# Fitting a nanobody to prephenate dehydrogenase

How can a binder cover exposed hydrophobic side chains while satisfying the charges around them? That is the problem at this mostly helical site on a prephenate dehydrogenase from Pseudomonadota. All structures and outcomes here are computed from models of the complex, not measured.

The target sequence is: MHDSVIDRLNDTLKELYHQAIDADKKLAALRAKGQAKFSAVLREDSDFITHADHFMPYVAELAEELELLSSSSEAEYQALLTRMVHKIQLLATTLGQFMRLD

The starting nanobody is: EVQLVESGGGLVQPGGSLRLSCTTSTSLSLIFRSGWYRQAPGKQRELVASIRLSGITDYADSMKGRFTISRDNARNTVFLEMNNLTTEDTAVYYCNARLFDDSGRLYNYWGQGTQVTVSS

Predicted complex (target, then binder):
């Protein structure tokens, strides 16, 4: 019933996963030079439960939610999907902005 | 393909302790959730403990206070410390890791299992 949406979300998470690998390498390099001091890469008021100083934990949260979405009731599905899409958009935007920094 | 290798199982007396190890062929920083499941004869596989990339842990109710999951990222190893064991803890213990497979799909990988036997 929802297989095509789940497949599209999986593809999106795969892209975020690869971006997070690259972003976290860049973060580690900046921190080794003393050039990154923030304790969290997303604002505290995001819909994420995770508050981490690198990107991969946020991708991991979304991956857990994809598993929940795949097994959710019809009543739960739309609310969880809407929240996931918002969180994906925020993470993708933040990753893109970060990777453009010199 | 990701490989998981369990070790540390064996025979132990009731009240005893064991430490299980699971070594992964990939960096733990790429594994979204890792953990331990167990299966006793005639029963379904059940969660024992898991640890998320964030560090958040989850335990089945009957294991709380007796079992501790942890990890060593430098050695690509996930641990389960088991204390105050009873005969009801006898089972094959399986390591589990959830991450993307080679085709790009989110997948659960399993080890071959290690036997834990609690007997007087």
């Amino acid at each position: 019933m929802h297989d095509s949406v789940i497949d599209r979300l999986n593809d999106t998470l795969k892209e975020l996963y690869h971006q997070a690998i690259d972003a976290d390498k860049k973060l580690a390099a900046l921190r080794a030079k003393g050039q990154a001091k923030f304790s969290a890469v997303l604002r505290e008021d995001s819909d994420f439960i995770t508050h981490a100083d690198h990107f991969m934990p946020y991708v991991a949260e979304l991956a857990e939610e994809l598993e929940l979405l795949s097994s959710s009731s019809e009543a739960e599905y739309q609310a969880l999907l809407t929240r996931m899409v918002h969180k994906i958009q925020l993470l993708a935007t933040t990753l893109g902005q970060f990777m453009r920094l010199d | 393909e990701v490989q998981l290798v369990e070790s540390g199982g064996g025979l132990v007396q009731p009240g005893g302790s064991l430490r299980l190890s699971c070594t992964t062929s990939t960096s733990l920083s790429l594994i979204f959730r890792s953990g331990w499941y167990r299966q006793a004869p005639g029963k379904q596989r059940e969660l024992v403990a898991s640890i998320r990339l964030s560090g958040i842990t989850d335990y089945a109710d009957s294991m709380k206070g007796r079992f501790t999951i942890s990890r060593d990222n430098a050695r690509n190893t996930v641990f389960l410390e088991m204390n105050n064991l009873t005969t009801e803890d006898t089972a094959v213990y399986y390591c589990n890791a959830r991450l993307f497979d080679d085709s790009g799909r989110l997948y659960n990988y399993w080890g071959q299992g290690t036997q834990v036997t609690v007997s007087s």

Numbering is sequential along each chain, not by an antibody scheme. The target offers L13, Y17, M56, P57, V59, A60 and A63, bordered by charged D7, K14, E64 and E67. Every substitution is in the binder, and each mutant is compared with the parent sequence, the best design up to that point.

## 1. Positions 98 and 106

What affinity change is expected from R to I at position 98 with L to I at position 106? A decrease.

In the parent sequence, CDR3 residue R98 lies against target E67 and forms a salt bridge with it, while L106 covers target A63. The mutant has no reliable pose. Both positions become β-branched and one loses its charge, so this comparison cannot separate the causes.

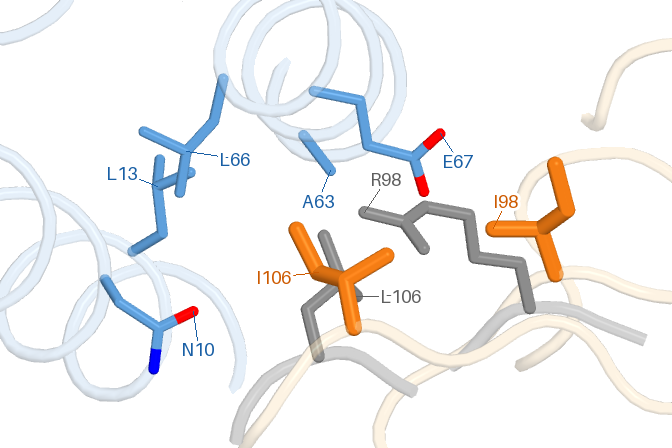
Isoleucines at 98 and 106 near target A63 and E67, with old side chains gray, new ones orange and target residues blue. Here and below, any dashes link polar atoms that lie close in one sampled model; the discussion ignores those that don't recur across predictions.

## 2. Position 98

Does R to N at position 98 weaken predicted binding? Yes, it does.

The model cannot place this mutant with confidence. Short, neutral asparagine cannot reproduce the salt bridge to target E67, and it probably offers too little nonpolar surface to compensate.

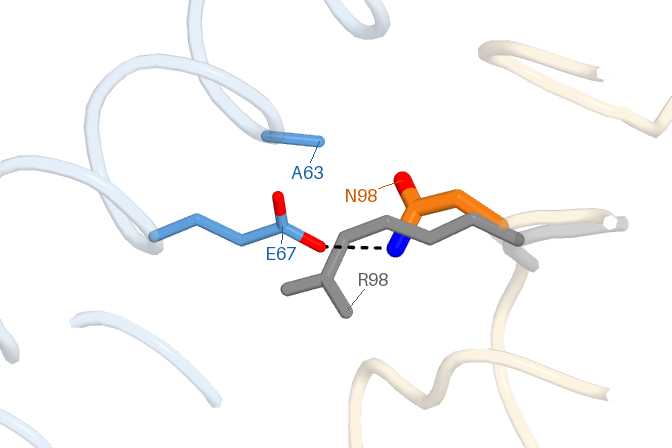
R to N at position 98, beside target A63 and E67.

## 3. Position 52

Does R to L at position 52 weaken the modelled interaction? No, the interaction tightens.

In CDR2, R52 only grazes target E64, whereas leucine settles against it. Glutamate has methylene groups as well as a charge, and covering them may be worth more than a poorly engaged arginine. L52 is carried forward.

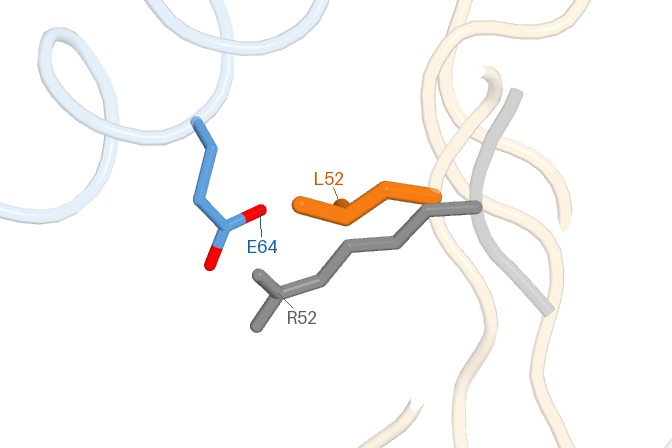
R to L at position 52, beside target E64.

## 4. Positions 100 and 106

How should F to D at position 100 with L to M at position 106 affect complex formation? It is predicted to be strongly disfavoured.

CDR3 residue F100 rests on target L13, K14 and Y17, and L106 on A63. No dependable pose remains. Replacing a ring with a carboxylate on largely nonpolar surface is the likelier cause, though methionine may contribute.

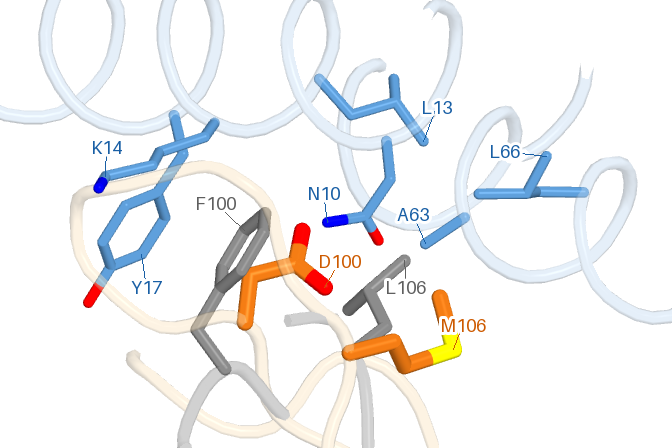
D100 and M106 laid onto the parent's pose, near target L13, K14, Y17 and A63.

## 5. Position 32

What is the expected affinity change for F to W at position 32? A large decrease.

F32, in CDR1, nestles among target Y17, M56, V59, A60 and A63. With tryptophan, the binder's placement becomes uncertain. The larger indole probably overfills a space that suits a phenyl ring.

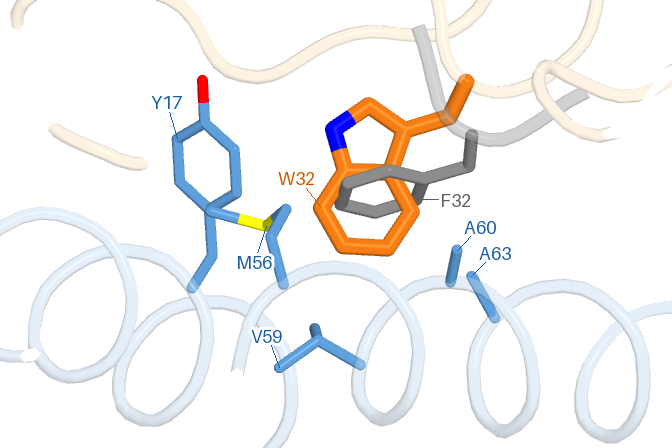
F to W at position 32, among target Y17, M56, V59, A60 and A63.

## 6. Position 33

Does R to K at position 33 weaken computed binding? Yes, severely.

R33, in CDR1, leans on target E64 and forms salt bridges with E64 and E67. Lysine keeps the charge but yields no convincing complex. Arginine's longer reach and broad guanidinium group may be needed to span the glutamates.

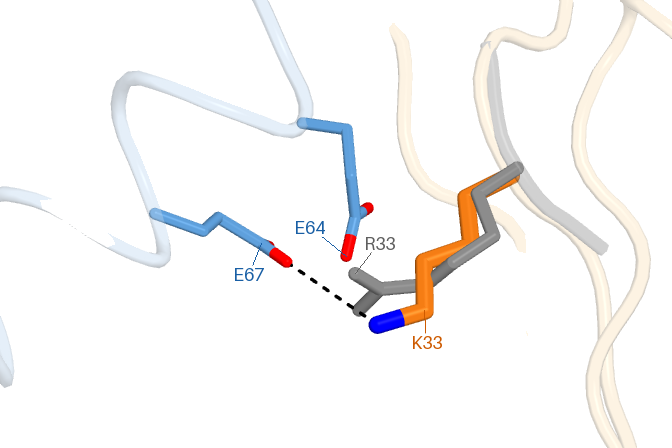
R to K at position 33, beside target E64 and E67.

## 7. Positions 30 and 54

Does L to I at position 30 with S to G at position 54 weaken the predicted interaction? No, it tightens considerably.

In CDR1, L30 merely brushes target Y17, while I30 sits against it. In CDR2, S54 contacts target T50, while G54 only skims P57. Closer packing or glycine's backbone freedom could explain the gain, and neither is tested alone. Both substitutions join the parent sequence.

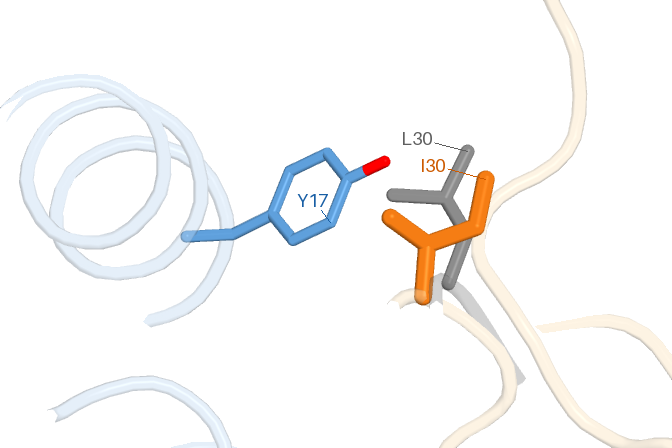
L to I at position 30, beside target Y17.

## 8. Position 58

What does D to K at position 58 do to complex formation? It is predicted to favour it.

Neither side chain at this CDR2 position contacts the target consistently, and binder R105 loses its packing against target N10, so contacts do not explain the gain. Reversing the charge may suit the acidic target at longer range. K58 is kept.

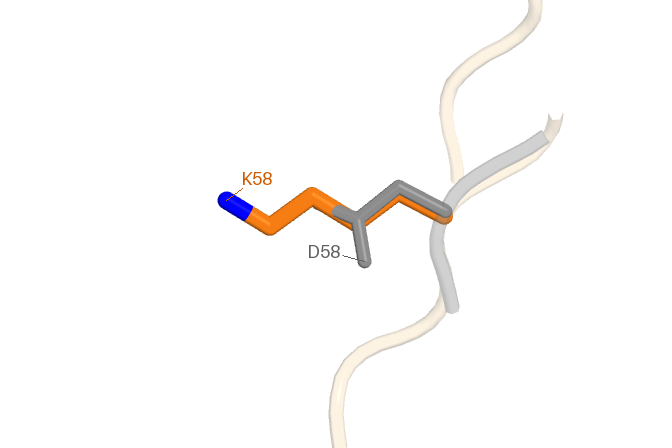
D to K at position 58, with no target residue close enough to draw.

## 9. Position 106

What affinity change is expected from L to I at position 106 alone? None to speak of.

Isoleucine covers target A63 as leucine does, although binder F32 loses contact with target M56. This tolerance points to position 98 as the trouble in mutant 1, though the parent sequence has since changed. L106 stays.

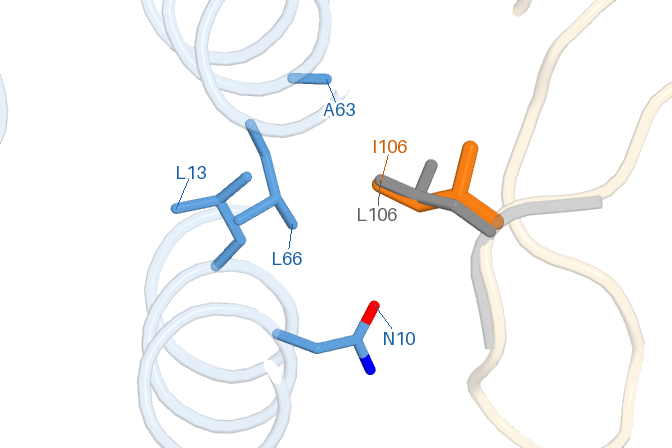
L to I at position 106, near target N10, L13, A63 and L66.

## 10. Position 100

Does F to V at position 100 weaken predicted binding? Yes, greatly.

The mutant lacks a trustworthy pose. Valine is hydrophobic, but probably too short to replace a ring stretching across target L13, Y17 and K14, whose side chain is mostly hydrocarbon.

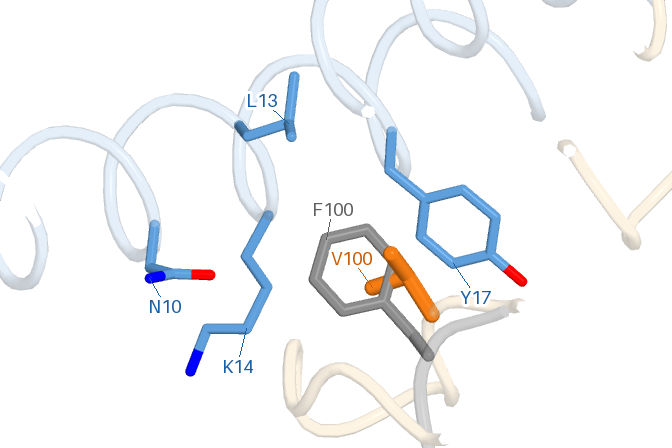
V100 laid onto the parent's pose, near target L13, K14 and Y17.

## 11. Position 53

Does L to F at position 53 weaken the modelled interaction? Yes, it weakens it sharply.

L53, in CDR2, fits against target M56, P57 and A60. With phenylalanine, no well-defined complex emerges. Both residues are nonpolar, so the ring's size and rigidity are the likely obstacle.

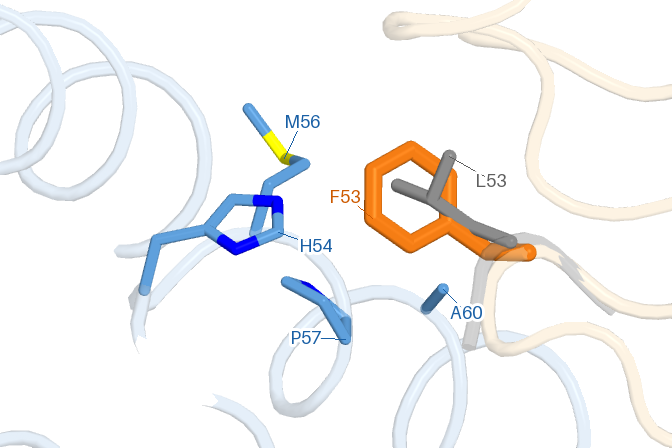
L to F at position 53, near target H54, M56, P57 and A60.

## 12. Position 29

How should S to D at position 29 affect complex formation? It is predicted to leave it essentially unaffected.

Serine and aspartate alike make only glancing contact with target M56. This CDR1 position seems peripheral enough to accept a small charged residue without benefit or cost. The parent sequence keeps S29.

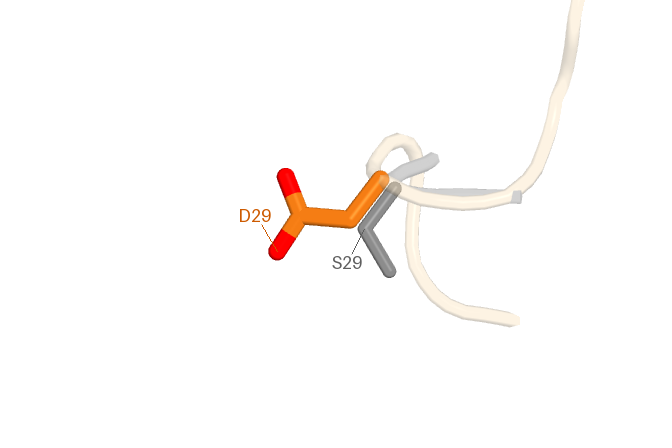
S to D at position 29, with no target residue close enough to draw.

## 13. Positions 32 and 100

What is the expected affinity change for F to D at position 32 with F to H at position 100? A large decrease.

The parent's phenyl rings both contact target Y17 and its nonpolar neighbours, and without them the pose is unresolved. Aspartate is costly to bury, and histidine is smaller and more polar than phenylalanine. Either could be responsible.

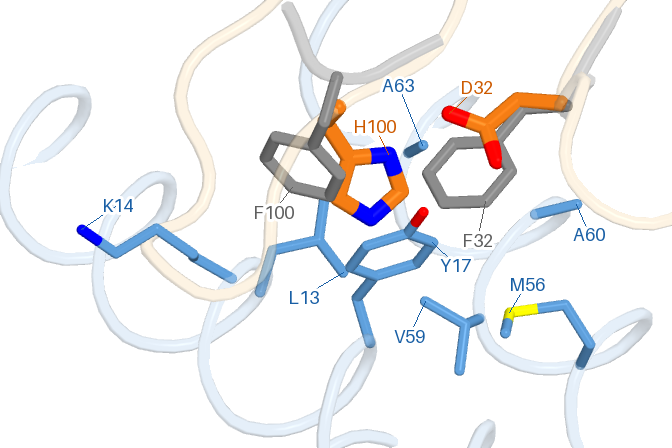
D32 and H100 laid onto the parent's pose, near target L13, Y17, V59 and A63.

## 14. Positions 29 and 106

Does S to F at position 29 with L to W at position 106 weaken computed binding? Yes, by a wide margin.

S29 lies at the fringe of target M56, and L106 against A63. The mutant cannot be positioned reliably. Crowding by either new ring is plausible, but their effects are not separated.

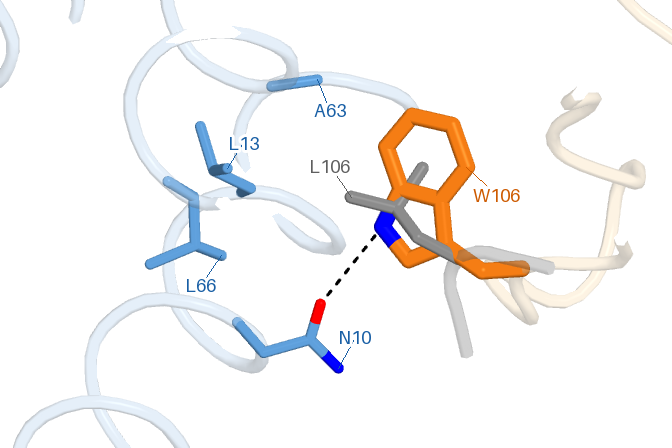
L to W at position 106, near target N10, L13, A63 and L66.

## 15. Position 99

Does L to Q at position 99 weaken the predicted interaction? No, the interaction tightens.

L99, in CDR3, has no lasting target contact. Glutamine lies against target Y17 and hydrogen bonds to it, and the backbone of binder L106 gains a hydrogen bond to target N10. These additions apparently outweigh the contacts lost between binder F32 and target M56, and between binder L53 and target A60. Q99 is retained.

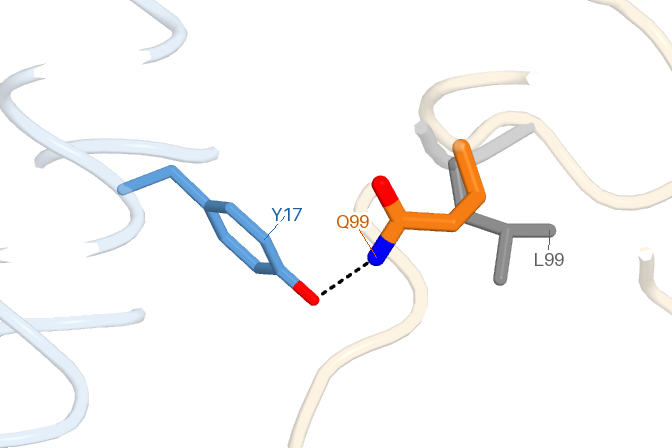
L to Q at position 99, beside target Y17.

## 16. Positions 30 and 100

What does I to W at position 30 with F to W at position 100 do to complex formation? It is predicted to disfavour it strongly.

I30 by now only brushes target Y17 and M56, whereas W30 presses against both and I21. W100 keeps phenylalanine's partners, target L13, K14 and Y17. However, binder Q99 no longer lies against Y17, and binder L106 loses its hydrogen bond to target N10. The added bulk may displace CDR3, with neither tryptophan singled out.

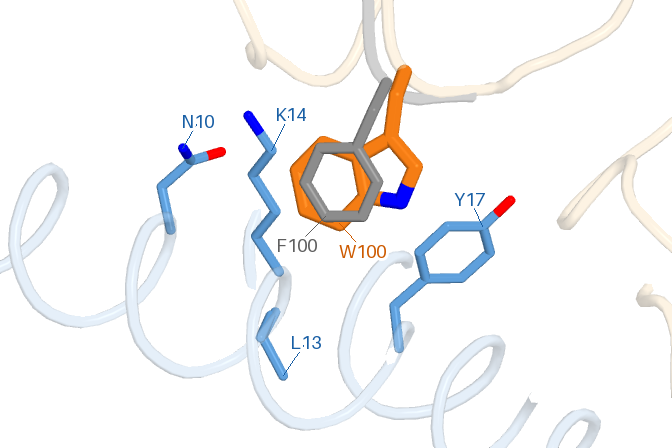
F to W at position 100, near target N10, L13, K14 and Y17.

## 17. Positions 34 and 98

What affinity change is expected from S to N at position 34 with R to L at position 98? An increase.

Position 34, in CDR1, makes no persistent target contact before or after. L98 gives up arginine's salt bridge to target E67 and covers A63. Meanwhile, binder K58 gains a salt bridge to target E64, and binder N108 a hydrogen bond to E67. Binder R33 and Q99 lose their packing against E64 and Y17, respectively.

The salt bridge from 98 therefore looks replaceable when other residues satisfy the glutamates. Leucine may fit where isoleucine and asparagine do not, but N34 and the changed parent sequence could also explain the difference. Both substitutions are carried forward.

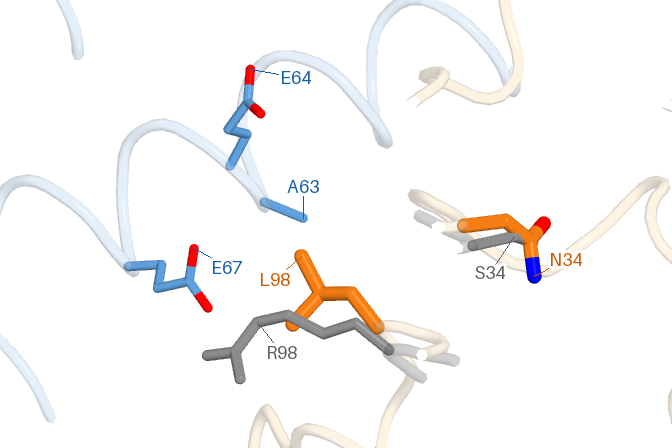
N34 and L98, with target A63, E64 and E67.

## 18. Positions 53 and 98

Does L to Y at position 53 with L to Q at position 98 weaken predicted binding? Yes, markedly.

L53 contacts target M56 and P57, and L98 contacts A63. The mutant has no credible pose. Tyrosine may repeat phenylalanine's poor fit at 53, while glutamine brings a polar amide to a nonpolar contact. Neither is isolated.

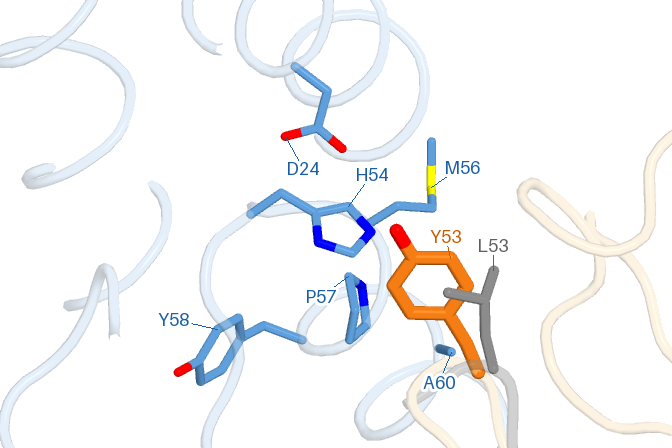
Y53 laid onto the parent's pose, near target H54, M56, P57 and A60.

## What the target wants

The best design overall is mutant 17: EVQLVESGGGLVQPGGSLRLSCTTSTSLSIIFRNGWYRQAPGKQRELVASILLGGITKYADSMKGRFTISRDNARNTVFLEMNNLTTEDTAVYYCNALQFDDSGRLYNYWGQGTQVTVSS

It carries I30, N34, L52, G54, K58, L98 and Q99. Its modelled interface is confident, and its predicted binding is far better than the starting nanobody's.

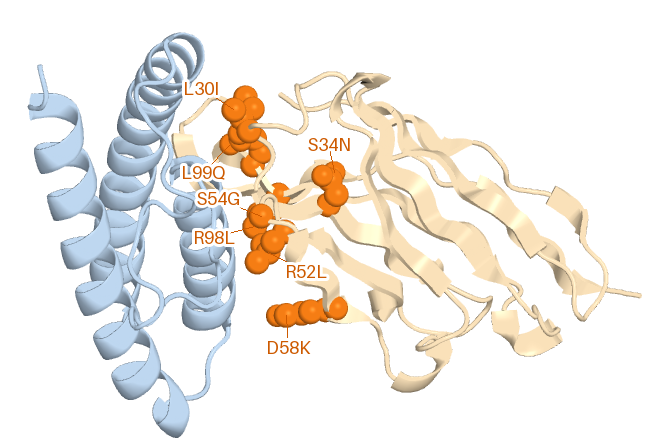
The final complex, with the target pale blue, the binder pale orange and side chains that differ from the start as orange spheres.

The predictions favour a closely fitted nonpolar core. Binder F32 covers target Y17, V59, A60 and A63, and F100 covers L13, K14 and Y17. Medium aliphatic side chains complete it: L52 against target E64, L53 against M56 and P57, I56 against I49, and L98 and L106 against A63, with isoleucine tolerated at 106.

Around that core, they favour matched polar partners. Binder R33 pairs with target E64 and E67, K58 with E64, and R105 with D7. Binder Q99 hydrogen bonds to target Y17, N108 to E67, and the backbones of G104 and L106 to N10.

They argue against larger rings at 32 and 53, valine at 100, lysine at 33 and asparagine at 98. Polar replacements in the core and added bulk at 29, 30, 100 or 106 also look unfavourable, though that evidence comes from paired substitutions.